# Reshaping a nanobody against a bacterial SbsA Ig-like domain protein

The surface this nanobody covers on its target, a bacterial SbsA Ig-like domain-containing protein, includes a largely hydrophobic face of beta strands, the neighboring loops, and a short helix near the end of the chain, where aromatic and acidic residues sit together.

Target sequence: MPQREVGRAVRASSCAADDPVRVLYLDPMDGATGVFRDALVVASLSHALDAASVTAEAFAVEDEEGTVPGRTVLSPDGRCVVWRAERLLAPGTAHRVTVAGLRDVRGRTVAPHRSRFVPCDLTYRDVFD

Starting nanobody: QVQLVESGGGLVQAGGSLRLSCAASGATFSLKGMTWFRQAPGKEREFVAAVNFEKDKTTYLPSVKGRFTISRDNAKNTVYLQMSSLKPEDTAVYYCGGVSREPTDFGYPRMYWGQGTQVTVSS

Folding the sequences together gives this model.
Amino acid sequence: MPQREVGRAVRASSCAADDPVRVLYLDPMDGATGVFRDALVVASLSHALDAASVTAEAFAVEDEEGTVPGRTVLSPDGRCVVWRAERLLAPGTAHRVTVAGLRDVRGRTVAPHRSRFVPCDLTYRDVFD
Amino acid sequence: QVQLVESGGGLVQAGGSLRLSCAASGATFSLKGMTWFRQAPGKEREFVAAVNFEKDKTTYLPSVKGRFTISRDNAKNTVYLQMSSLKPEDTAVYYCGGVSREPTDFGYPRMYWGQGTQVTVSS
Repeated sequence: MPQREVGRAVRASSCAADDPVRVLYLDPMDGATGVFRDALVVASLSHALDAASVTAEAFAVEDEEGTVPGRTVLSPDGRCVVWRAERLLAPGTAHRVTVAGLRDVRGRTVAPHRSRFVPCDLTYRDVFD
Repeated sequence: QVQLVESGGGLVQAGGSLRLSCAASGATFSLKGMTWFRQAPGKEREFVAAVNFEKDKTTYLPSVKGRFTISRDNAKNTVYLQMSSLKPEDTAVYYCGGVSREPTDFGYPRMYWGQGTQVTVSS
């Protein structure tokens, strides 16, 4: 399957309030390779999240050395969580994304989501800036 | 939104040449660069080539440098990947990517991707 566009939000305007709360889109998607070392990890949600549930434990990225230090930011509408590493991602080694324990504003738990990706040797900055 | 459509893939004998095209449409004035990646079966997707529109700079995967050339037709919002001296290890699905100068809400560039075109190099 082709790699999805980075930053492309799939807004589920048809998601009713009572529909299950779920991750609509996770970028990089599961199995992605060729990811730039300065890429963001982005989750799009079906419903607005409770900001208090967006913790380091709830949105974690790990590589072969353990937890990759990073910061999460919740979008103003509460439907997009962005994780940014504090340093360049290690190239050529698997990274595992775990999204678990997130809750929407009504207190409903988002089903856990996992994915894996492998960064390439390049940064977006070196190629395009 | 930007749409990217790759074309020009196919079957070619080792030592042969092929030219891939990637036509961009939609909000293309917002693109600051375009790139080619490839993915062989059972392999990781890898960067192949890129062109930075603002600096007119090209970047290549070392194993293809001298054999592949990325170029741009500004009038058509199209980039090409001219591939020569093709080897069986160049067999892959080739993906075109576009880089927006407008950042995402979080300050990082928005990327667009095409659906890919198959290149098969027979020995």

Every structure and every change in binding here is computed, not measured. Numbering runs sequentially along each chain, and residues belong to the nanobody unless marked as the target's.

At the start, CDR1 and CDR2 meet target F128 and D129, framework F37 rests on target G34 and F36, and CDR3 reaches the strands. Each candidate modifies the working design, the best one so far.

## G33I, M34R, F106W and Y112F

G33 and M34 graze target F128, F106 lies against target V73, S75 and V82, and Y112 has no steady partner. How do these replacements affect binding?

Result: Predicted binding is impaired, and the starting design stays. No reliable pose emerges, so contacts cannot identify the culprit.

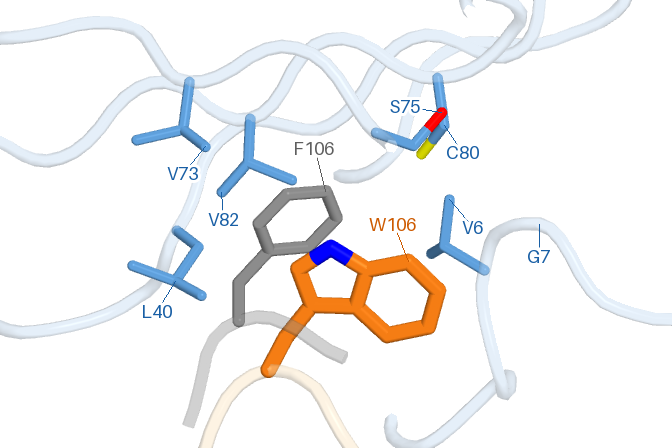
F106W near target V73, S75 and V82, with the old side chain gray, the new one orange and target residues blue. In every panel, a dashed line is a polar contact in that particular model; the description keeps to bonds found in a majority of the models.

## N52S, F53Y, V99L and D105G

N52 hydrogen-bonds to the backbone of target F128, and V99 leans on the same residue. F53 and D105 make no lasting contact. Is this candidate a stronger binder?

Result: Yes, it is predicted to be stronger and becomes the working design. S52 keeps the hydrogen bond and nestles against target F128, while L99 reaches both target Y124 and F128. The pose shifts, bringing P109 onto target L40 and breaking K32's salt bridge with target D129. A compact serine and a longer hydrophobic leucine may fit better around the aromatic rings.

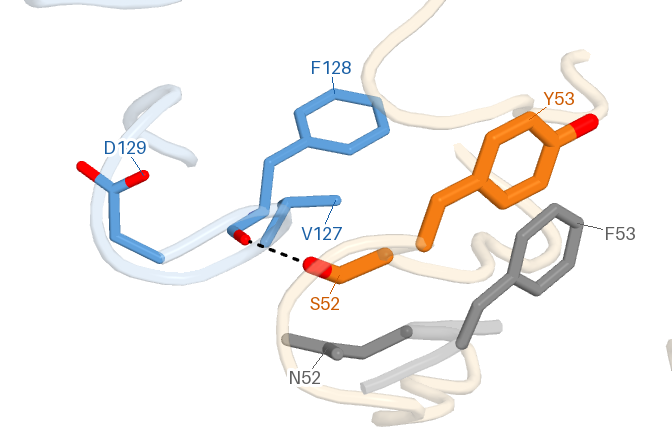
N52S and F53Y with target V127, F128 and D129.

## G33R, S52N, F106I and M111D

G33 brushes target F128, and S52 bonds to its backbone. F106 covers target S75, P76, C80 and V82, and M111 meets target Y124. If built, would this candidate beat the working design?

Result: Probably not; it is predicted to fall far short. It has no dependable pose, perhaps because new charges sit poorly beside the target's aromatic residues.

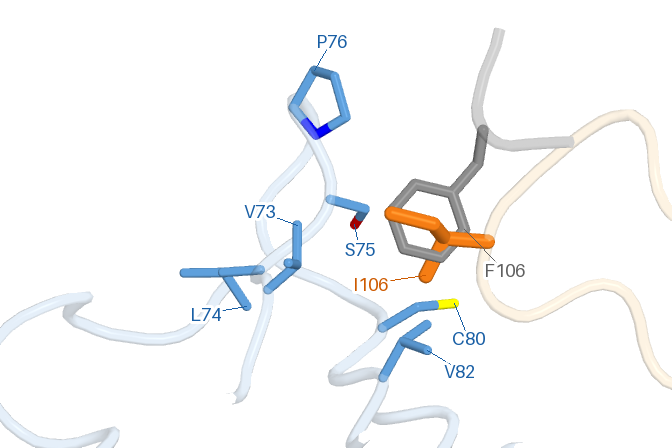
F106I beside target S75, P76, C80 and V82.

## G33S, T35G, L99I and R110H

G33 skims target F128, T35 rests on it, and L99 spans target Y124 and F128. R110 just reaches target Y25 and D27. Plainly, do these replacements help or harm?

Result: They harm predicted binding badly, leaving no trustworthy pose. Removing threonine's side chain and moving leucine's branch point may loosen the fit around target F128.

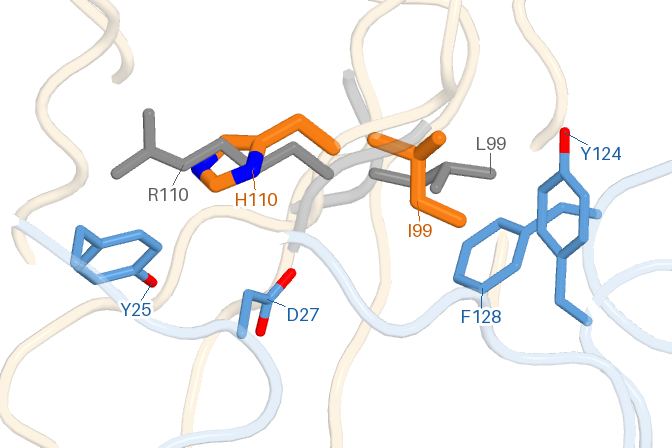
L99I and R110H with target Y25, D27, Y124 and F128.

## G33T, K55N and P109V

G33 lightly touches target F128, K55 lies along target D129, and P109 meets target L40. With these swapped in, does the nanobody hold on differently?

Result: Yes, it is expected to lose much of its hold. No convincing pose forms. This has followed each replacement of G33, suggesting little room for a side chain there, though it has not changed alone.

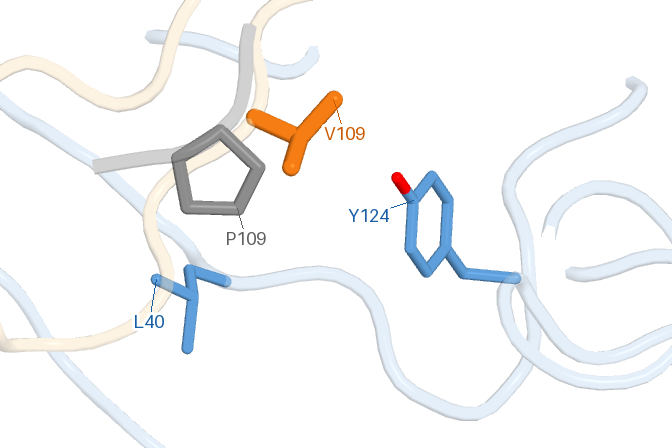
P109V near target L40 and Y124.

## T35V, Y108L, P109V and M111E

T35, P109 and M111 contact target F128, L40 and Y124, respectively. Y108 hydrogen-bonds to target Y25 and covers target V42 and C80. Is it true that these replacements would impair recognition?

Result: True, predicted recognition is severely impaired. The pose is uncertain, but losing a broad ring over the strands and putting an acid near target Y124 are plausible causes.

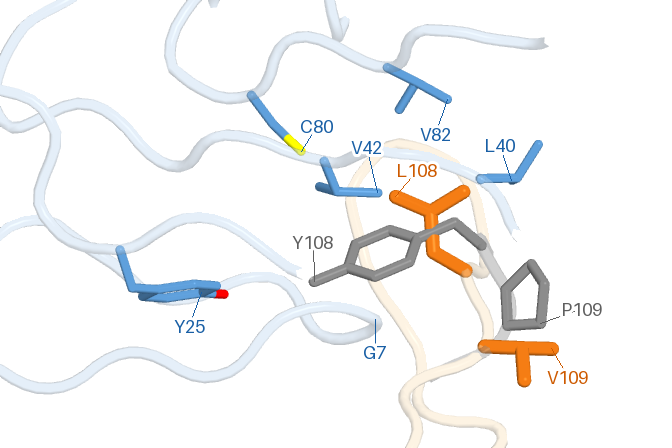
Y108L and P109V with target Y25, L40, V42 and C80.

## T35L, S52D, L99M and Y108D

T35, S52 and L99 surround target F128, with L99 also on target Y124. Y108 engages target Y25, V42 and C80. What happens to binding?

Result: Computed binding is greatly impaired, with no reliable pose. Charged aspartate cannot donate a hydrogen bond as serine can, and it probably suits the hydrophobic strands poorly.

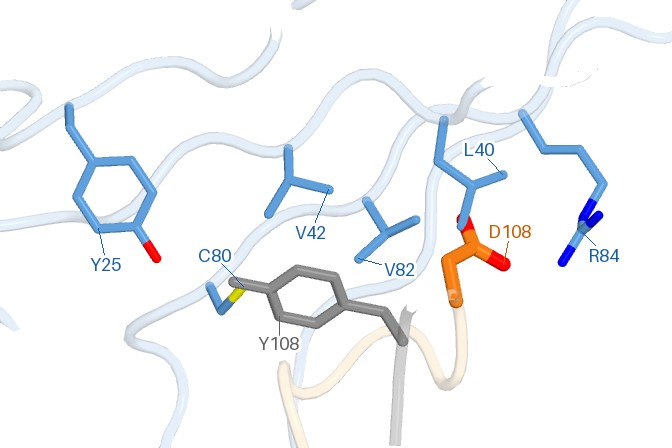
Y108D, laid onto the earlier design's pose, near target Y25, V42 and C80.

## T35Y and T59H

T35 in CDR1 sits against target F128, while T59 in CDR2 grazes target D126 and V127. Does this pair make a stronger binder?

Result: No, it is predicted to be weaker. Y35 still meets target F128 and H59 settles on target V127, but the pose shifts and Y108 leaves target V42. The added bulk may disturb the fit elsewhere.

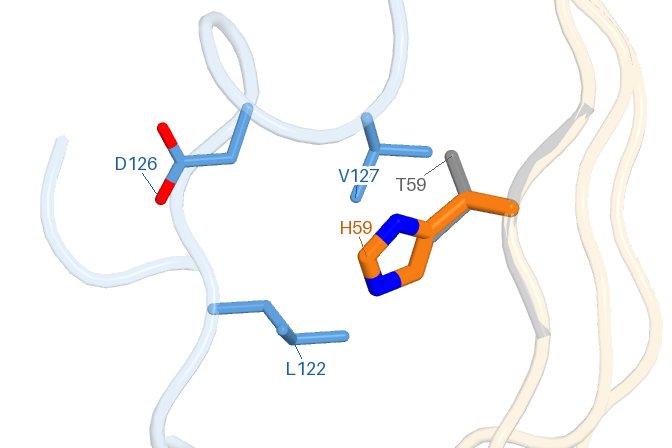
T59H near target L122, D126 and V127, with the old binder laid onto the new pose.

## E54A and P109L

E54 has no regular partner, and P109 rests on target L40. Would this candidate, once made, outperform the working design?

Result: Most likely, yes; predicted binding improves, and both replacements carry forward. Neither new residue steadily touches the target, and F106 loses target P76, so the contacts do not explain the gain.

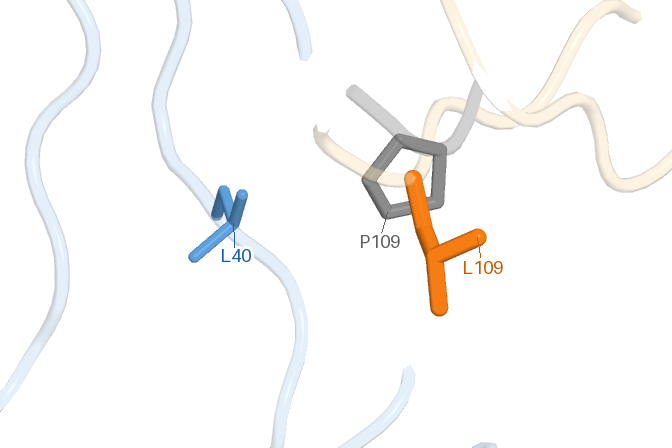
P109L beside target L40.

## K55S and L109E

K55 now only brushes target D129, and L109 makes no stable contact. Does replacing them help or harm?

Result: It helps predicted binding, and both join the working design. S55 grazes target D129, and E109 skims target L40 and Y124. F106 regains target P76, while F47 loses target V127. Glutamate may suit a partly exposed position better than leucine.

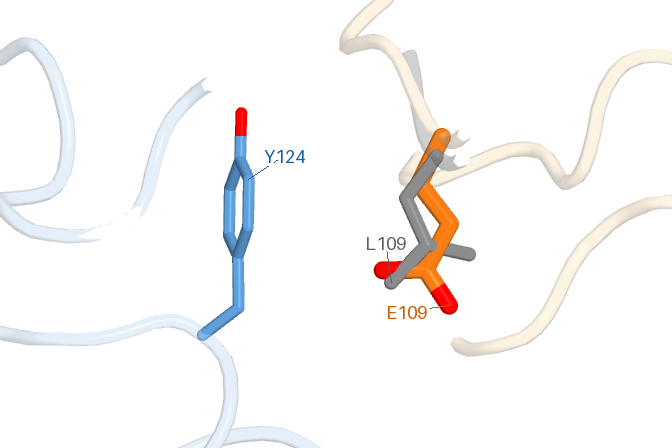
L109E beside target Y124.

## F29S, S52N and K57R

F29 has no steady contact, whereas S52 and K57 hydrogen-bond to the backbones of target F128 and D126, respectively. Does this swap change the nanobody's grip?

Result: Yes, the modelled grip is far weaker. N52 keeps its hydrogen bond but loses serine's packing, and R57 gives up target D126, merely brushing target D129. These losses probably outweigh new contacts of F47 with target V127 and R110 with target D27.

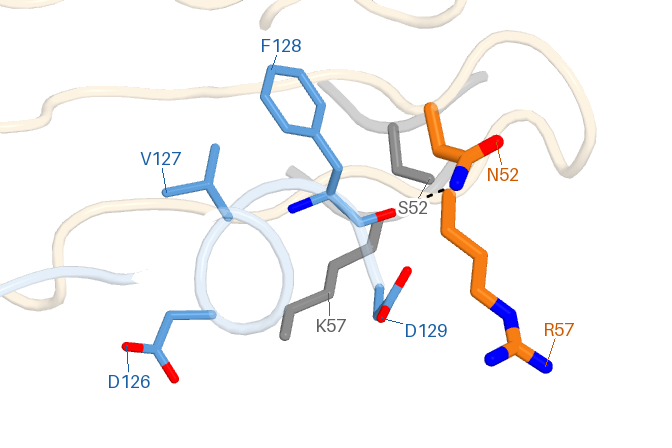
S52N and K57R with target D126, V127, F128 and D129.

## T58L, R101I and P103N

T58 in CDR2, and R101 and P103 in CDR3, all lack steady target contacts. These replacements would impair recognition: true or false?

Result: False; predicted recognition improves, and all three are kept. They still have no steady partners, but E44 gains contact with target T33, and E109 with target Y124. An indirect effect on loop shape is possible.

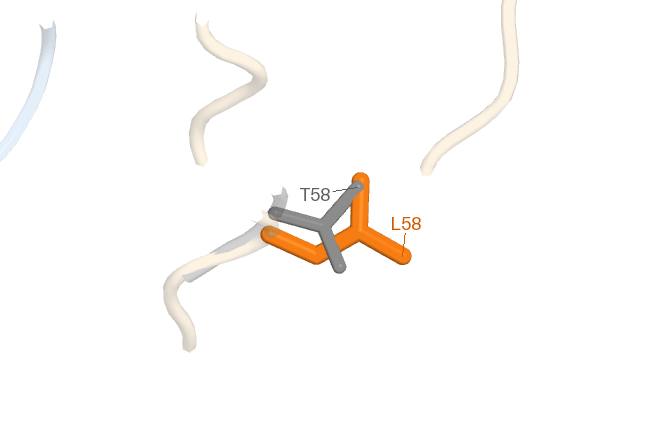
T58L, with no target residue close enough to draw.

## T35L, S55D, K57G and L99V

T35 touches target F128, and L99 touches target Y124 and F128. S55 now bonds to the backbone of target D129, and K57 to that of target D126. How does binding respond?

Result: Predicted binding is sharply impaired. L35 adds target F36 and V99 keeps both aromatic partners, but both backbone bonds vanish and E109 loses its packing against target Y124. The acidic end of the target may also repel D55.

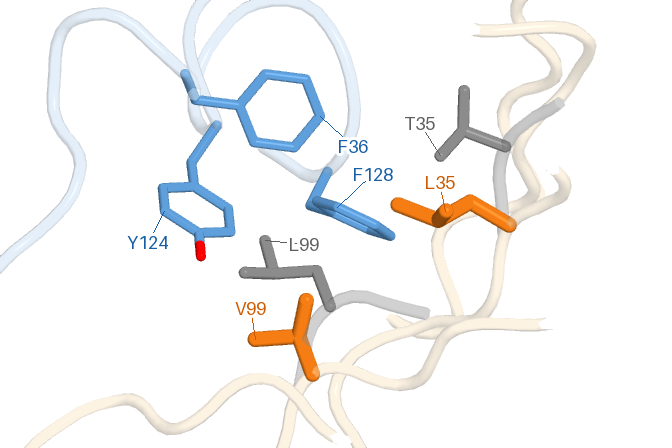
L99V and T35L with target F36, Y124 and F128.

## D56G, S100A, F106I and Y108F

D56 and S100 lack steady partners. F106 covers target V73, S75, P76 and V82, while Y108 covers target L40, V42, C80 and V82. Is this a stronger binder?

Result: Yes, it is computed to be stronger and becomes the working design. I106 keeps all but target P76, and F108 retains tyrosine's contacts. R110 trades target Y25 for a salt bridge with target D27, while E109 loosens from target Y124. The bridge and a less polar ring may contribute, though no replacement is isolated.

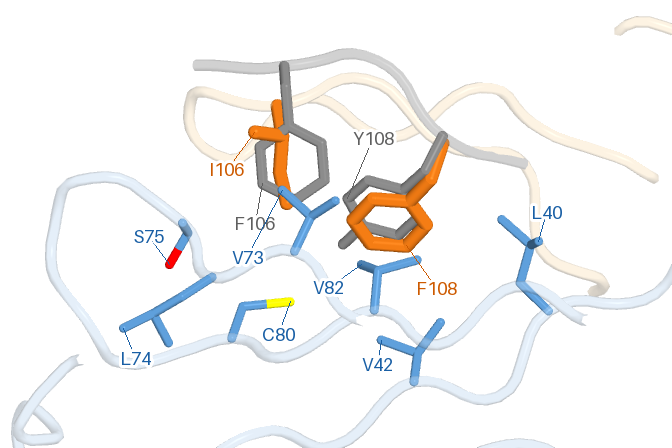
F106I and Y108F against target L40, V42, V73, C80 and V82.

## N103P, G105P, F108Y and E109P

N103 has no steady contact, G105 grazes target P76, and E109 brushes target L40 and Y124. F108 lies across target L40, V42, C80 and V82. If built, would this candidate bind better than the working design?

Result: Probably not; it is predicted to fall short. P105 and P109 settle on target P76 and Y124, respectively, but Y108 keeps only target L40. The prolines may stiffen CDR3 in a shape that pulls the ring off the strands.

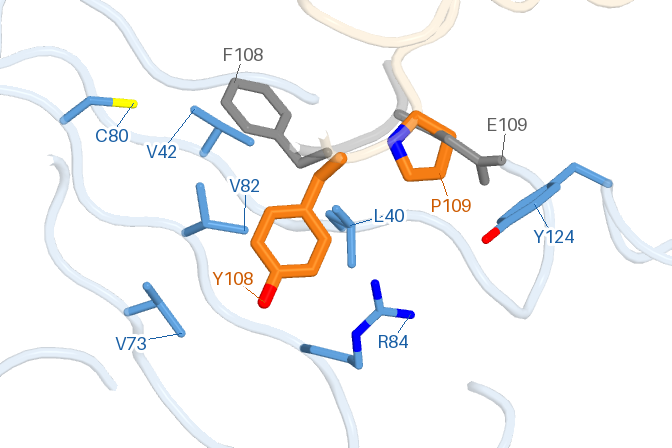
F108Y and E109P with target L40, V42, C80, V82 and Y124.

## The final design

The best design carries N52S, F53Y, E54A, K55S, D56G, T58L, V99L, S100A, R101I, P103N, D105G, F106I, Y108F and P109E. It is predicted to bind far better than the start, with a confidently modelled interface.

Final sequence: QVQLVESGGGLVQAGGSLRLSCAASGATFSLKGMTWFRQAPGKEREFVAAVSYASGKLTYLPSVKGRFTISRDNAKNTVYLQMSSLKPEDTAVYYCGGLAIENTGIGFERMYWGQGTQVTVSS

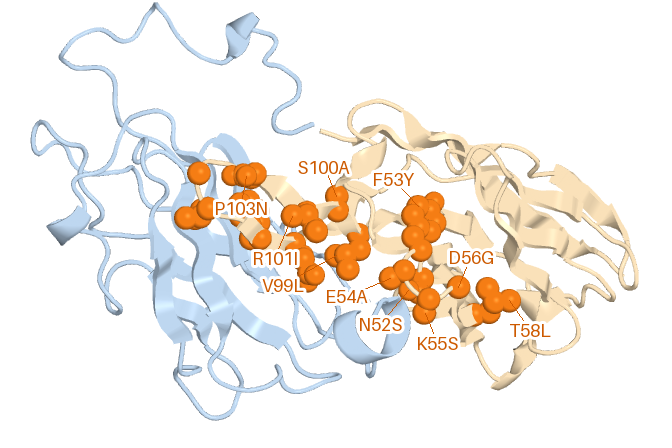
The final complex, with the target pale blue, the binder pale orange and side chains that differ from the start as orange spheres.

## What this target wants

Around target Y124 and F128, the predictions favor small G33, T35 and S52 beside hydrophobic L99 and M111. Along the acidic end, they favor hydrogen-bond donors S55 and K57 for the target backbone, with K32 pairing with target D129. On the strands, they favor hydrophobic I106, aromatic F108 and positive R110 opposite target D27. Framework F37 and F47 add packing against target F36 and L122.

The predictions disfavor candidates that enlarge G33, replace T35 or K57, put asparagine or aspartate at 52, place acids at 55, 108 or 111, or load CDR3 with prolines. Because replacements always come in groups, each of these single-position preferences remains an inference.